# Reading a helical interface one mutation at a time

The target is the phage tail assembly protein from Cronobacter.

Target sequence: MTQTNENTVTLVNPVKRGEQEISTITVIKPNAGTLRGVGLAALATCEVDALIKVLPRMTYPNLTEQEVIALELPDLMALAGKVVGFLSPTSEA

Starting binder, a 90-residue minibinder: SNNMSPEERERINESLGFKDKAALMVMLNLALSILRSGSIRLMRKFLRAVDEEYVVRHFRERMSPEEARRAERAFRSIRRQMERRVRAAQ

Predicted structure:
């Protein structure tokens, strides 16, 4: 029933790494280690500094902080939406 | 670089999604955070990608009239502050 790619974002502007190009990012459900050093309230309200810190830990392939900073806004918003979705379990339960 | 083509602008606005009230609230929270970060680069990206009239239309379609008016005021205030900061940084 539920497709595993529901947490997948197709980037409008792919991330380039030399010869490689990343156009599809899977956002991974966080655990306590993923969230270490990041305020849950800050993340739940999409604070950009919190997103820059956490997205490298929540993305496959893992983005770097510099790559997150370089994202175009539609891509950042799409990833932020997935992150917030994992933080709101009552809507999915 | 060059001005964004109409087709590029439409694709960007469609990719923003705004399918429901929750998506619009993510956008508003992110916008406020970008402004508070002081990052001129992120403010430019926001101003380039997010069209004011497109957003206002989606507030009106997804929210009660009273909520939409509040969201519109907040969004316009944030956007104007970004515009001033970007202009001052030139």
């Amino acid at each position: 029933m539920t497709q595993t790619n529901e947490n997948t974002v197709t980037l409008v502007n792919p991330v380039k790494r030399g010869e490689q190009e990343i156009s599809t990012i899977t956002v991974i459900k966080p655990n306590a280690g993923t969230l270490r050093g990041v305020g849950l309230a800050a993340l739940a309200t999409c604070e950009v500094d919190a997103l820059i810190k956490v997205l490298p830990r929540m993305t496959y392939p893992n983005l770097t902080e510099q790559e997150v900073i370089a994202l175009e806004l539609p891509d950042l918003m799409a990833l932020a939406g997935k992150v917030v979705g994992f933080l709101s379990p009552t809507s999915e339960a | 670089s060059n001005n964004m083509s109409p087709e590029e602008r439409e694709r960007i606005n469609e990719s923003l999604g705004f399918k429901d009230k929750a998506a619009l609230m993510v956008m508003l929270n992110l916008a406020l955070s970008i402004l508070r970060s002081g990052s001129i680069r992120l403010m430019r990206k926001f101003l380039r990608a997010v069209d004011e009239e497109y957003v206002v239309r989606h507030f009106r379609e997804r929210m009660s009239p009273e909520e939409a008016r509040r969201a519109e005021r907040a969004f316009r205030s944030i956007r104007r502050q970004m515009e001033r900061r970007v202009r001052a940084a030139q």

All structures and outcomes in these notes are computed by a structure prediction model, not measured, and real binding may behave differently.

## V26Q

The first mutant changes one residue in the binder's helix 2. In the starting design, which serves as the first baseline, V26 is a small greasy side chain resting against the target's C46. The mutation V26Q replaces it with a longer, polar one.

V26Q is predicted to strengthen binding, so it is carried forward and becomes the baseline. Q26 keeps the contact with C46 and adds a hydrogen bond from its side chain to the backbone of the target's M77. Nearby, the binder's L30 gains a contact with V48, while L16 loses one with M77. A likely reason for the gain is that glutamine is long and polar enough to touch C46 and also satisfy a polar backbone group, which valine cannot do.

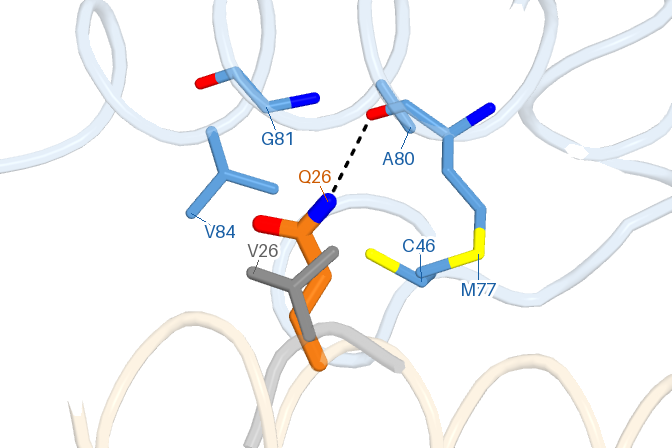
Close-up of V26Q, with the old side chain in gray, the new one in orange and the target's C46, M77, A80, G81 and V84 in blue. The close-ups each come from a single predicted structure, whose polar contacts are dashed; the text follows the consensus of the predictions, so the two can differ.

## N29Y

N29 lies one turn further along helix 2. In the baseline it makes only light contact with the target's T45 and C46. The mutation N29Y puts a large aromatic ring in place of this small polar side chain.

The mutation is predicted to be deleterious, and the baseline stays as it was. Y29 does sit more firmly against T45, but the binder's L30 loses its contact with V48. The bulk of the ring may cost more in the surrounding packing than it earns at T45. A new contact is only worth having if its neighbours keep theirs.

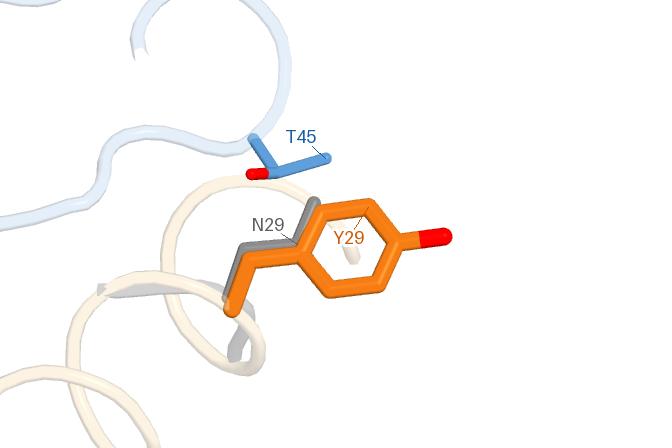
Close-up of N29Y beside the target's T45.

## F18A, Q26L and K45N

This mutant carries three mutations. F18, in the loop between helices 1 and 2, packs against the target's M77. Q26 touches C46 and hydrogen-bonds to the backbone of M77. K45, in helix 3, uses its side chain to hydrogen-bond to the backbone of I69, A70 and L71. The replacements are a tiny alanine, a greasy leucine and a shorter, uncharged asparagine.

Together they are predicted to weaken binding greatly, and none is kept. The model no longer places the binder with confidence, so there are no new contacts to interpret. Each mutation puts an existing interaction at risk, and the loss cannot be pinned on any one of them.

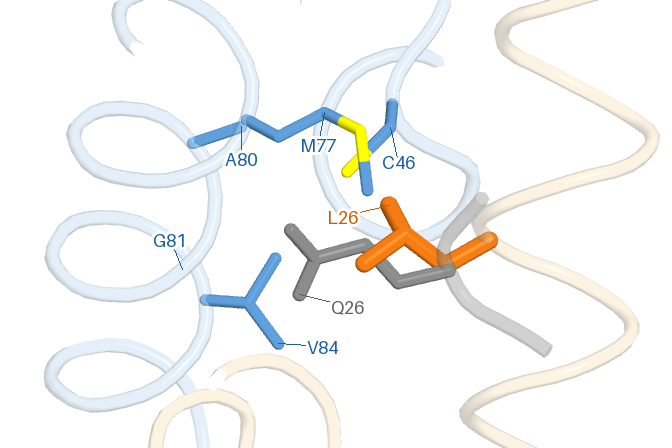
Close-up of Q26L with the target's C46, M77, A80, G81 and V84.

## K19Y, Q26M and S33A

K19 is in the same loop as F18 and has no steady contact with the target. Q26 again holds C46 and the backbone of M77. S33, further along helix 2, packs on E47 and hydrogen-bonds through its side chain to the backbone of V48. The mutant places tyrosine, methionine and alanine at these positions.

The modelled interface deteriorates severely, and the baseline is unchanged. Once more the binder has no reliable placement, so the new contacts are unknown. Methionine and alanine cannot replace the side-chain hydrogen bonds of Q26 and S33, which may contribute to the loss, though the mutations are not separated here.

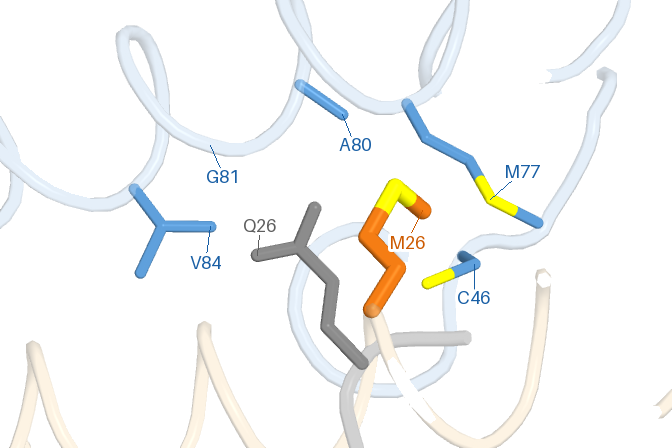
Close-up of Q26M with the target's C46, M77, A80, G81 and V84.

## D20Y, K45L and A49R

D20, in the loop before helix 2, has no steady target contact. K45 makes its hydrogen bonds to the backbone of I69, A70 and L71. A49, one turn on from K45 in helix 3, packs against the target's L73. The mutant introduces an aromatic residue at 20, a greasy one at 45 and a long, positively charged one at 49.

This combination is predicted to be very harmful, and it is dropped. The model gives no dependable pose from which to read contacts. Leucine is close to lysine in bulk but has no polar group to pair with the target's backbone, so K45L is a plausible contributor. The other two mutations could matter as well.

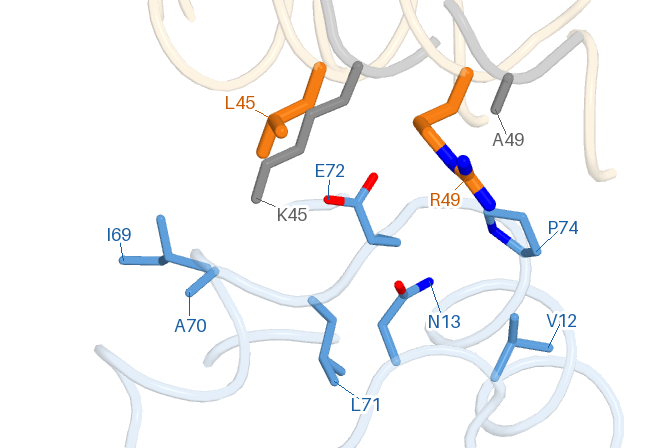
Close-up of K45L and A49R with the target's V12, N13, I69, A70, L71, E72 and P74.

## K19M, M27I and N29K

K19 is still a loop residue without a steady contact. M27, in helix 2, packs on the target's M77, and N29 lightly touches T45 and C46. The mutations bring in methionine, the branched side chain of isoleucine, and a lysine.

Binding is predicted to weaken by a wide margin, and the baseline stands. With no trustworthy placement of the mutant, its contacts cannot be described. M27I changes the shape of a side chain already packed on the target and N29K adds a charge, but the result does not say which mutation does the damage.

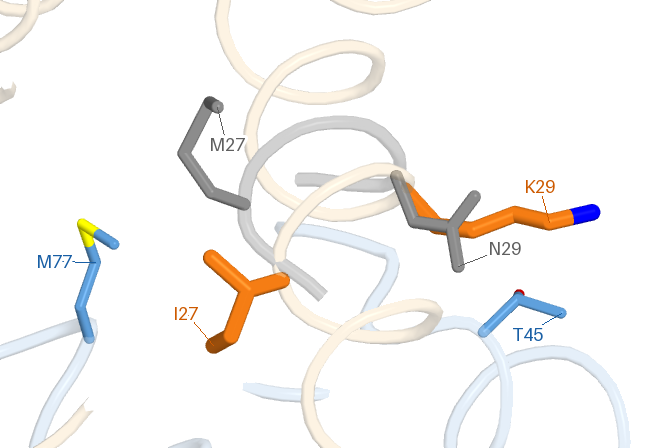
Close-up of N29K and M27I with the target's T45 and M77.

## F18A, L42E and R48L

F18 packs on M77 from its loop. L42, near the start of helix 3, packs on the target's V48. R48, later in that helix, forms a salt bridge with the target's E72. The mutant shortens the first side chain, gives the second a negative charge and removes the charge from the third.

The modelled interface deteriorates drastically, and nothing is carried forward. The binder's position is again too uncertain to list contacts. A charged glutamate is a poor match for the greasy surface of V48, which makes L42E a reasonable suspect, but the other two mutations also alter working contacts.

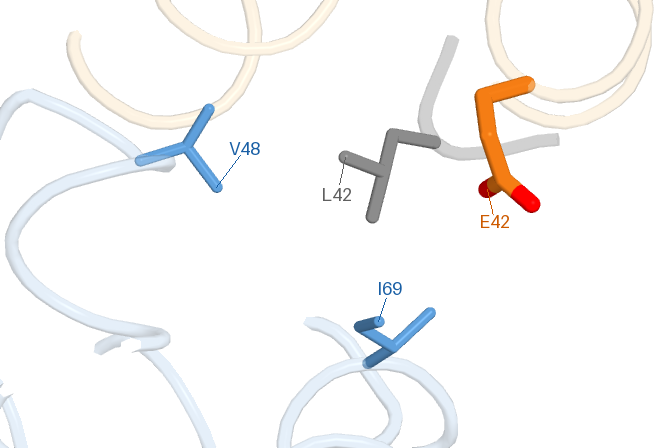
Close-up of L42E, laid onto the earlier design's pose, with the target's V48 and I69.

## L42T

This mutant has a single mutation at L42, the helix 3 residue that packs on V48. Threonine is shorter than leucine and partly polar.

On its own, L42T is predicted to be strongly deleterious, and the baseline keeps its leucine. The model finds no settled arrangement for the mutant, so there is no new contact to report. The likely reason is a loss of greasy bulk against V48. Because nothing else changes, this result can be assigned to position 42.

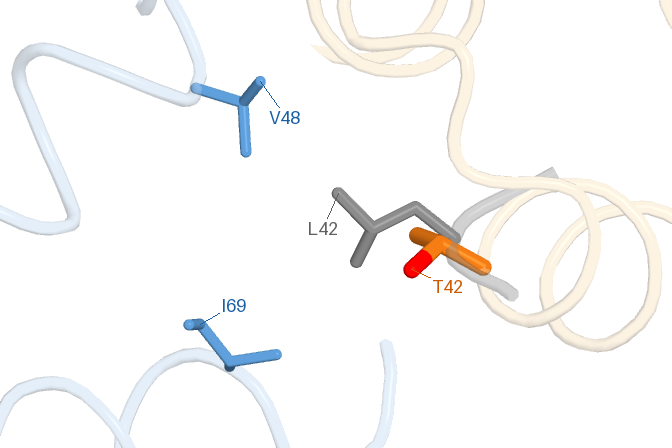
Close-up of L42T, laid onto the earlier design's pose, with the target's V48 and I69.

## K21E, A49Q and R62H

Two of these three positions, K21 in helix 2 and R62 in helix 4, have no steady contact with the target. The third, A49 in helix 3, packs on L73. The mutations reverse the charge at 21, place a longer polar side chain at 49 and swap arginine for histidine at 62.

The trio is predicted to be beneficial, and all three mutations join the baseline. Q49 now packs on E72 and hydrogen-bonds to it, and its side chain also hydrogen-bonds to the backbone of L73. K45 gains packing on L73, while R48 loses its salt bridge with E72. E21 and H62 still touch nothing steadily. The new polar contacts of Q49 are the most visible candidate for the gain, but the three mutations are never tested apart, so the credit remains shared.

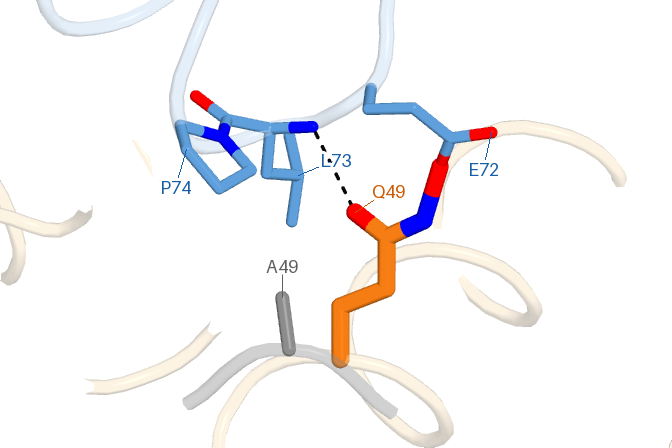
Close-up of A49Q with the target's E72, L73 and P74.

## A23T

A23 is in helix 2, at the edge of the interface, where it just grazes the target's M77. The mutation A23T adds a little bulk and a hydroxyl group.

A23T is predicted to be helpful, and it is added to the baseline. Its contact with M77 remains as light as before, and no other contact changes. The contacts therefore do not explain the improvement, and it is best recorded as an observation without a cause.

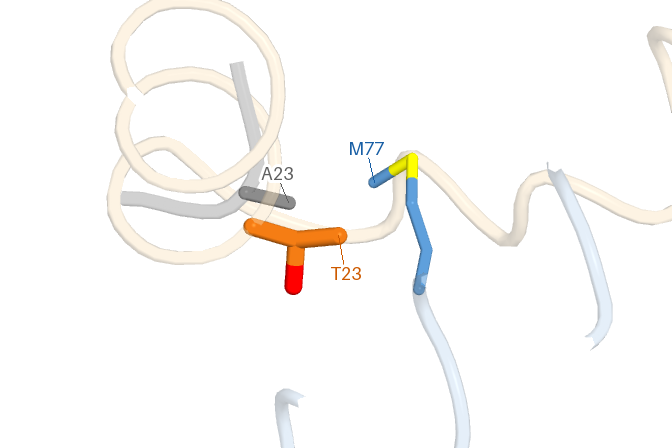
Close-up of A23T beside the target's M77.

## F46W

F46, in helix 3, packs its aromatic ring on the target's L73. Tryptophan keeps the aromatic character but is larger.

The mutation is predicted to weaken binding, so phenylalanine stays in the baseline. W46 still packs on L73, and Q49 even gains a contact with the same residue. Nothing in the contact pattern accounts for the loss. The extra size may fit less well, but that is only a guess.

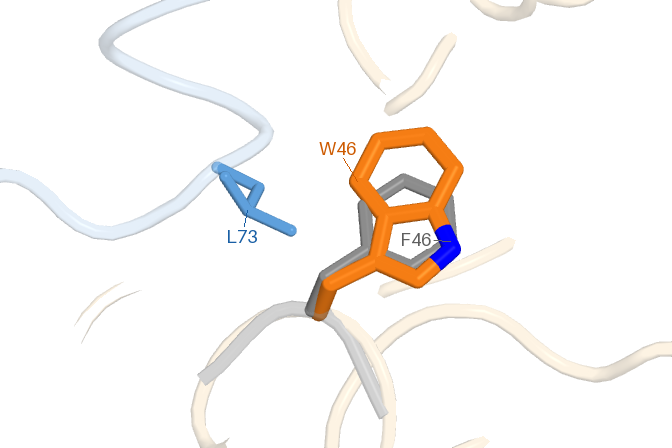
Close-up of F46W beside the target's L73.

## I12M

I12, in helix 1, packs on the target's P74. The mutation I12M exchanges a branched greasy side chain for a straighter, flexible one.

I12M is predicted to be neutral, and the baseline is left alone. M12 packs on P74 just as I12 does. Both residues are greasy and of similar size, which probably explains why the swap makes so little difference.

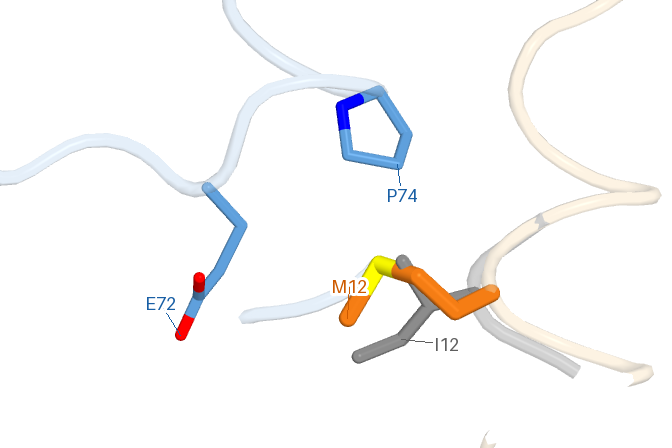
Close-up of I12M with the target's E72 and P74.

## S37N

S37 sits near the end of helix 2, where it makes slight contact with the target's V48 and D49. Asparagine is also polar but somewhat larger.

S37N is predicted to be harmful, and serine is retained. N37 reaches a little further and grazes E47 as well as V48 and D49, but the binder's I34 loses its packing on V48. The added size may disturb that neighbouring greasy contact, a poor exchange for one more light touch.

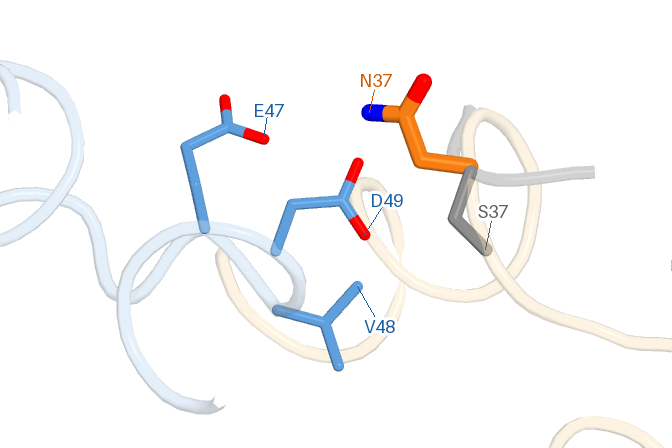
Close-up of S37N with the target's E47, V48 and D49.

## L30Y, R41V and L42F

L30, in the middle of helix 2, packs on the target's V48, L76 and M77. In helix 3, R41 packs on I69 and L42 packs on V48. The mutant puts aromatic rings at 30 and 42 and a short greasy valine at 41.

Together the mutations are predicted to weaken binding greatly, and the baseline is kept. This time the contacts can be read. Y30 keeps its three partners and adds L73, and F42 holds V48 while reaching I52 and I69. V41, however, no longer touches the target steadily, and K45 loses both its hydrogen bond to the backbone of A70 and its packing on L73. The larger rings may crowd out the lysine's contacts, but the three mutations cannot be judged separately.

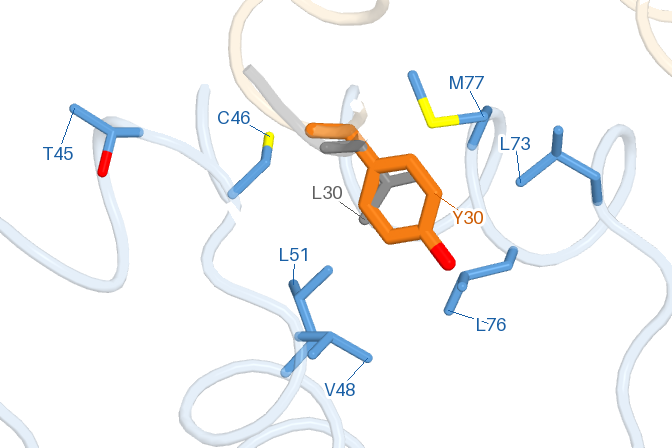
Close-up of L30Y with the target's T45, C46, V48, L51, L73, L76 and M77.

## S5T

S5 is in the loop ahead of helix 1 and has no steady contact with the target. Threonine differs from it by one small methyl group.

S5T is predicted to be harmless but no improvement, and the baseline does not change. T5 makes no steady contact either. A conservative swap away from the interface would be expected to matter little.

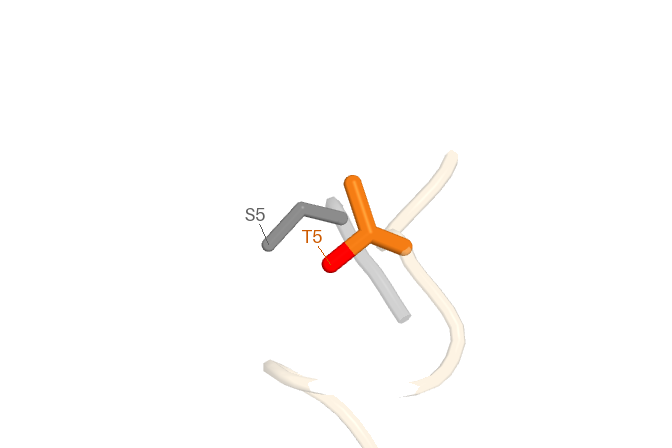
Close-up of S5T, with no target residue near enough to be drawn.

## K45Y

K45 hydrogen-bonds through its side chain to the backbone of I69, A70 and L71, and in the current baseline it also packs on L73. The mutation K45Y replaces this flexible, charged side chain with a rigid aromatic one.

The mutation alone is predicted to be severely deleterious, and lysine stays. The model cannot place the mutant with confidence, so any contacts of Y45 are unknown. Tyrosine has a polar group but lacks lysine's charge and flexibility, and it probably cannot take over the same set of backbone bonds.

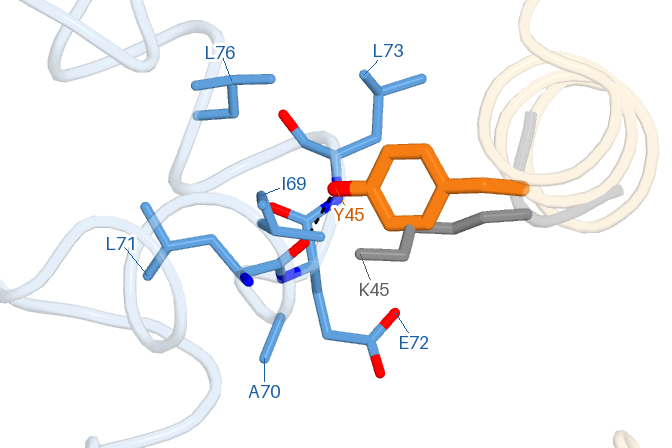
Close-up of K45Y with the target's I69, A70, L71, E72, L73 and L76.

## Q49R

Q49, in helix 3, packs on E72, hydrogen-bonds to it, and hydrogen-bonds to the backbone of L73. The mutation Q49R offers a positive charge to the negatively charged E72.

Binding is nonetheless predicted to weaken greatly, and the baseline retains glutamine. R49 does form a salt bridge with E72, but the bond to the backbone of L73 disappears, as does Q26's bond to the backbone of M77. It seems that the salt bridge does not make up for the polar contacts that are lost.

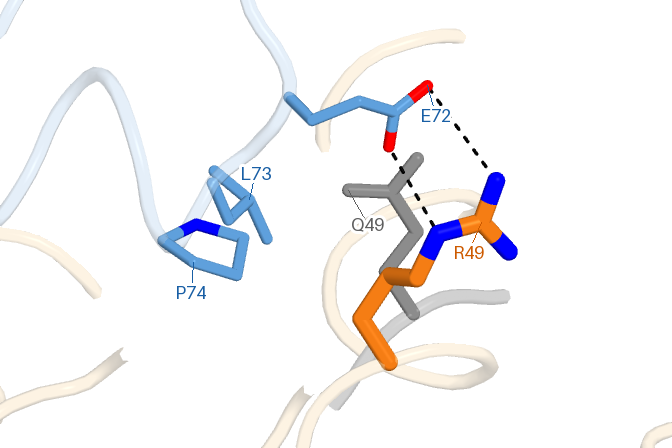
Close-up of Q49R with the target's E72, L73 and P74.

## The final design

The overall best design is the baseline after A23T. It carries five mutations relative to the start: K21E, A23T, V26Q, A49Q and R62H. Its binding is predicted to be much stronger than that of the starting design.

Final binder: SNNMSPEERERINESLGFKDEATLMQMLNLALSILRSGSIRLMRKFLRQVDEEYVVRHFREHMSPEEARRAERAFRSIRRQMERRVRAAQ

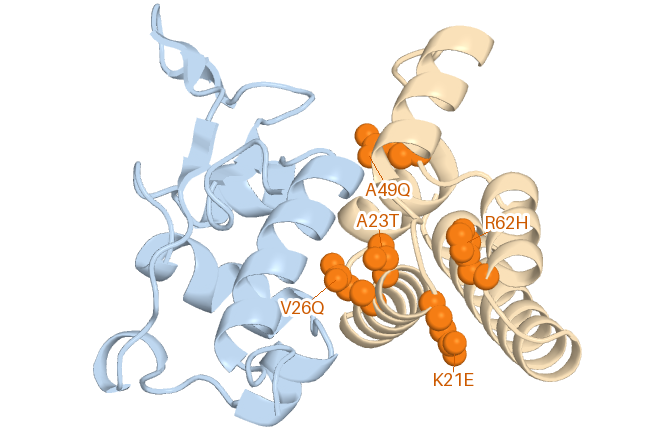
The whole final complex, with the target in pale blue, the binder in pale orange and the side chains that differ from the start as orange spheres.

## What this target wants from a binder

The predictions favor a binder that combines greasy packing with side chains able to hydrogen-bond to the target's backbone. Helix 2 and helix 3 carry most of the interface.

On the greasy side, position 42 has the clearest requirement. Leucine suits V48, and threonine alone is heavily penalized. Glutamate and phenylalanine also appear there only in mutants that fare badly, though always with other mutations. At position 46, phenylalanine against L73 is preferred to tryptophan. Position 12 is more forgiving, since isoleucine and methionine serve equally well against P74. F18, M27 and L30 pack around M77, but they are changed only in combinations, so their individual importance remains open.

On the polar side, lysine at 45 looks central, bonding to the backbone of I69, A70 and L71. Tyrosine alone is strongly disfavored there, and asparagine and leucine occur only in failing combinations. Glutamine at 26 is favored over valine, as it touches C46 and bonds to the backbone of M77. Glutamine at 49 reaches both E72 and the backbone of L73. It arrives with two other mutations, but replacing it with arginine is costly even though a salt bridge forms. S33 makes a similar backbone bond to V48, though its value is not isolated.

Size needs care along the edge of helix 2. Tyrosine at 29 and asparagine at 37 each gain some contact of their own while a neighbour loses its packing on V48, and both are predicted to weaken binding. Threonine at 23 is favored for reasons the contacts do not reveal.

The predictions therefore advise against trading K45 or Q49 for a side chain that merely looks stronger, against shrinking L42, and against adding bulk without checking the neighbours. A new contact is best judged by what the rest of the interface gives up for it.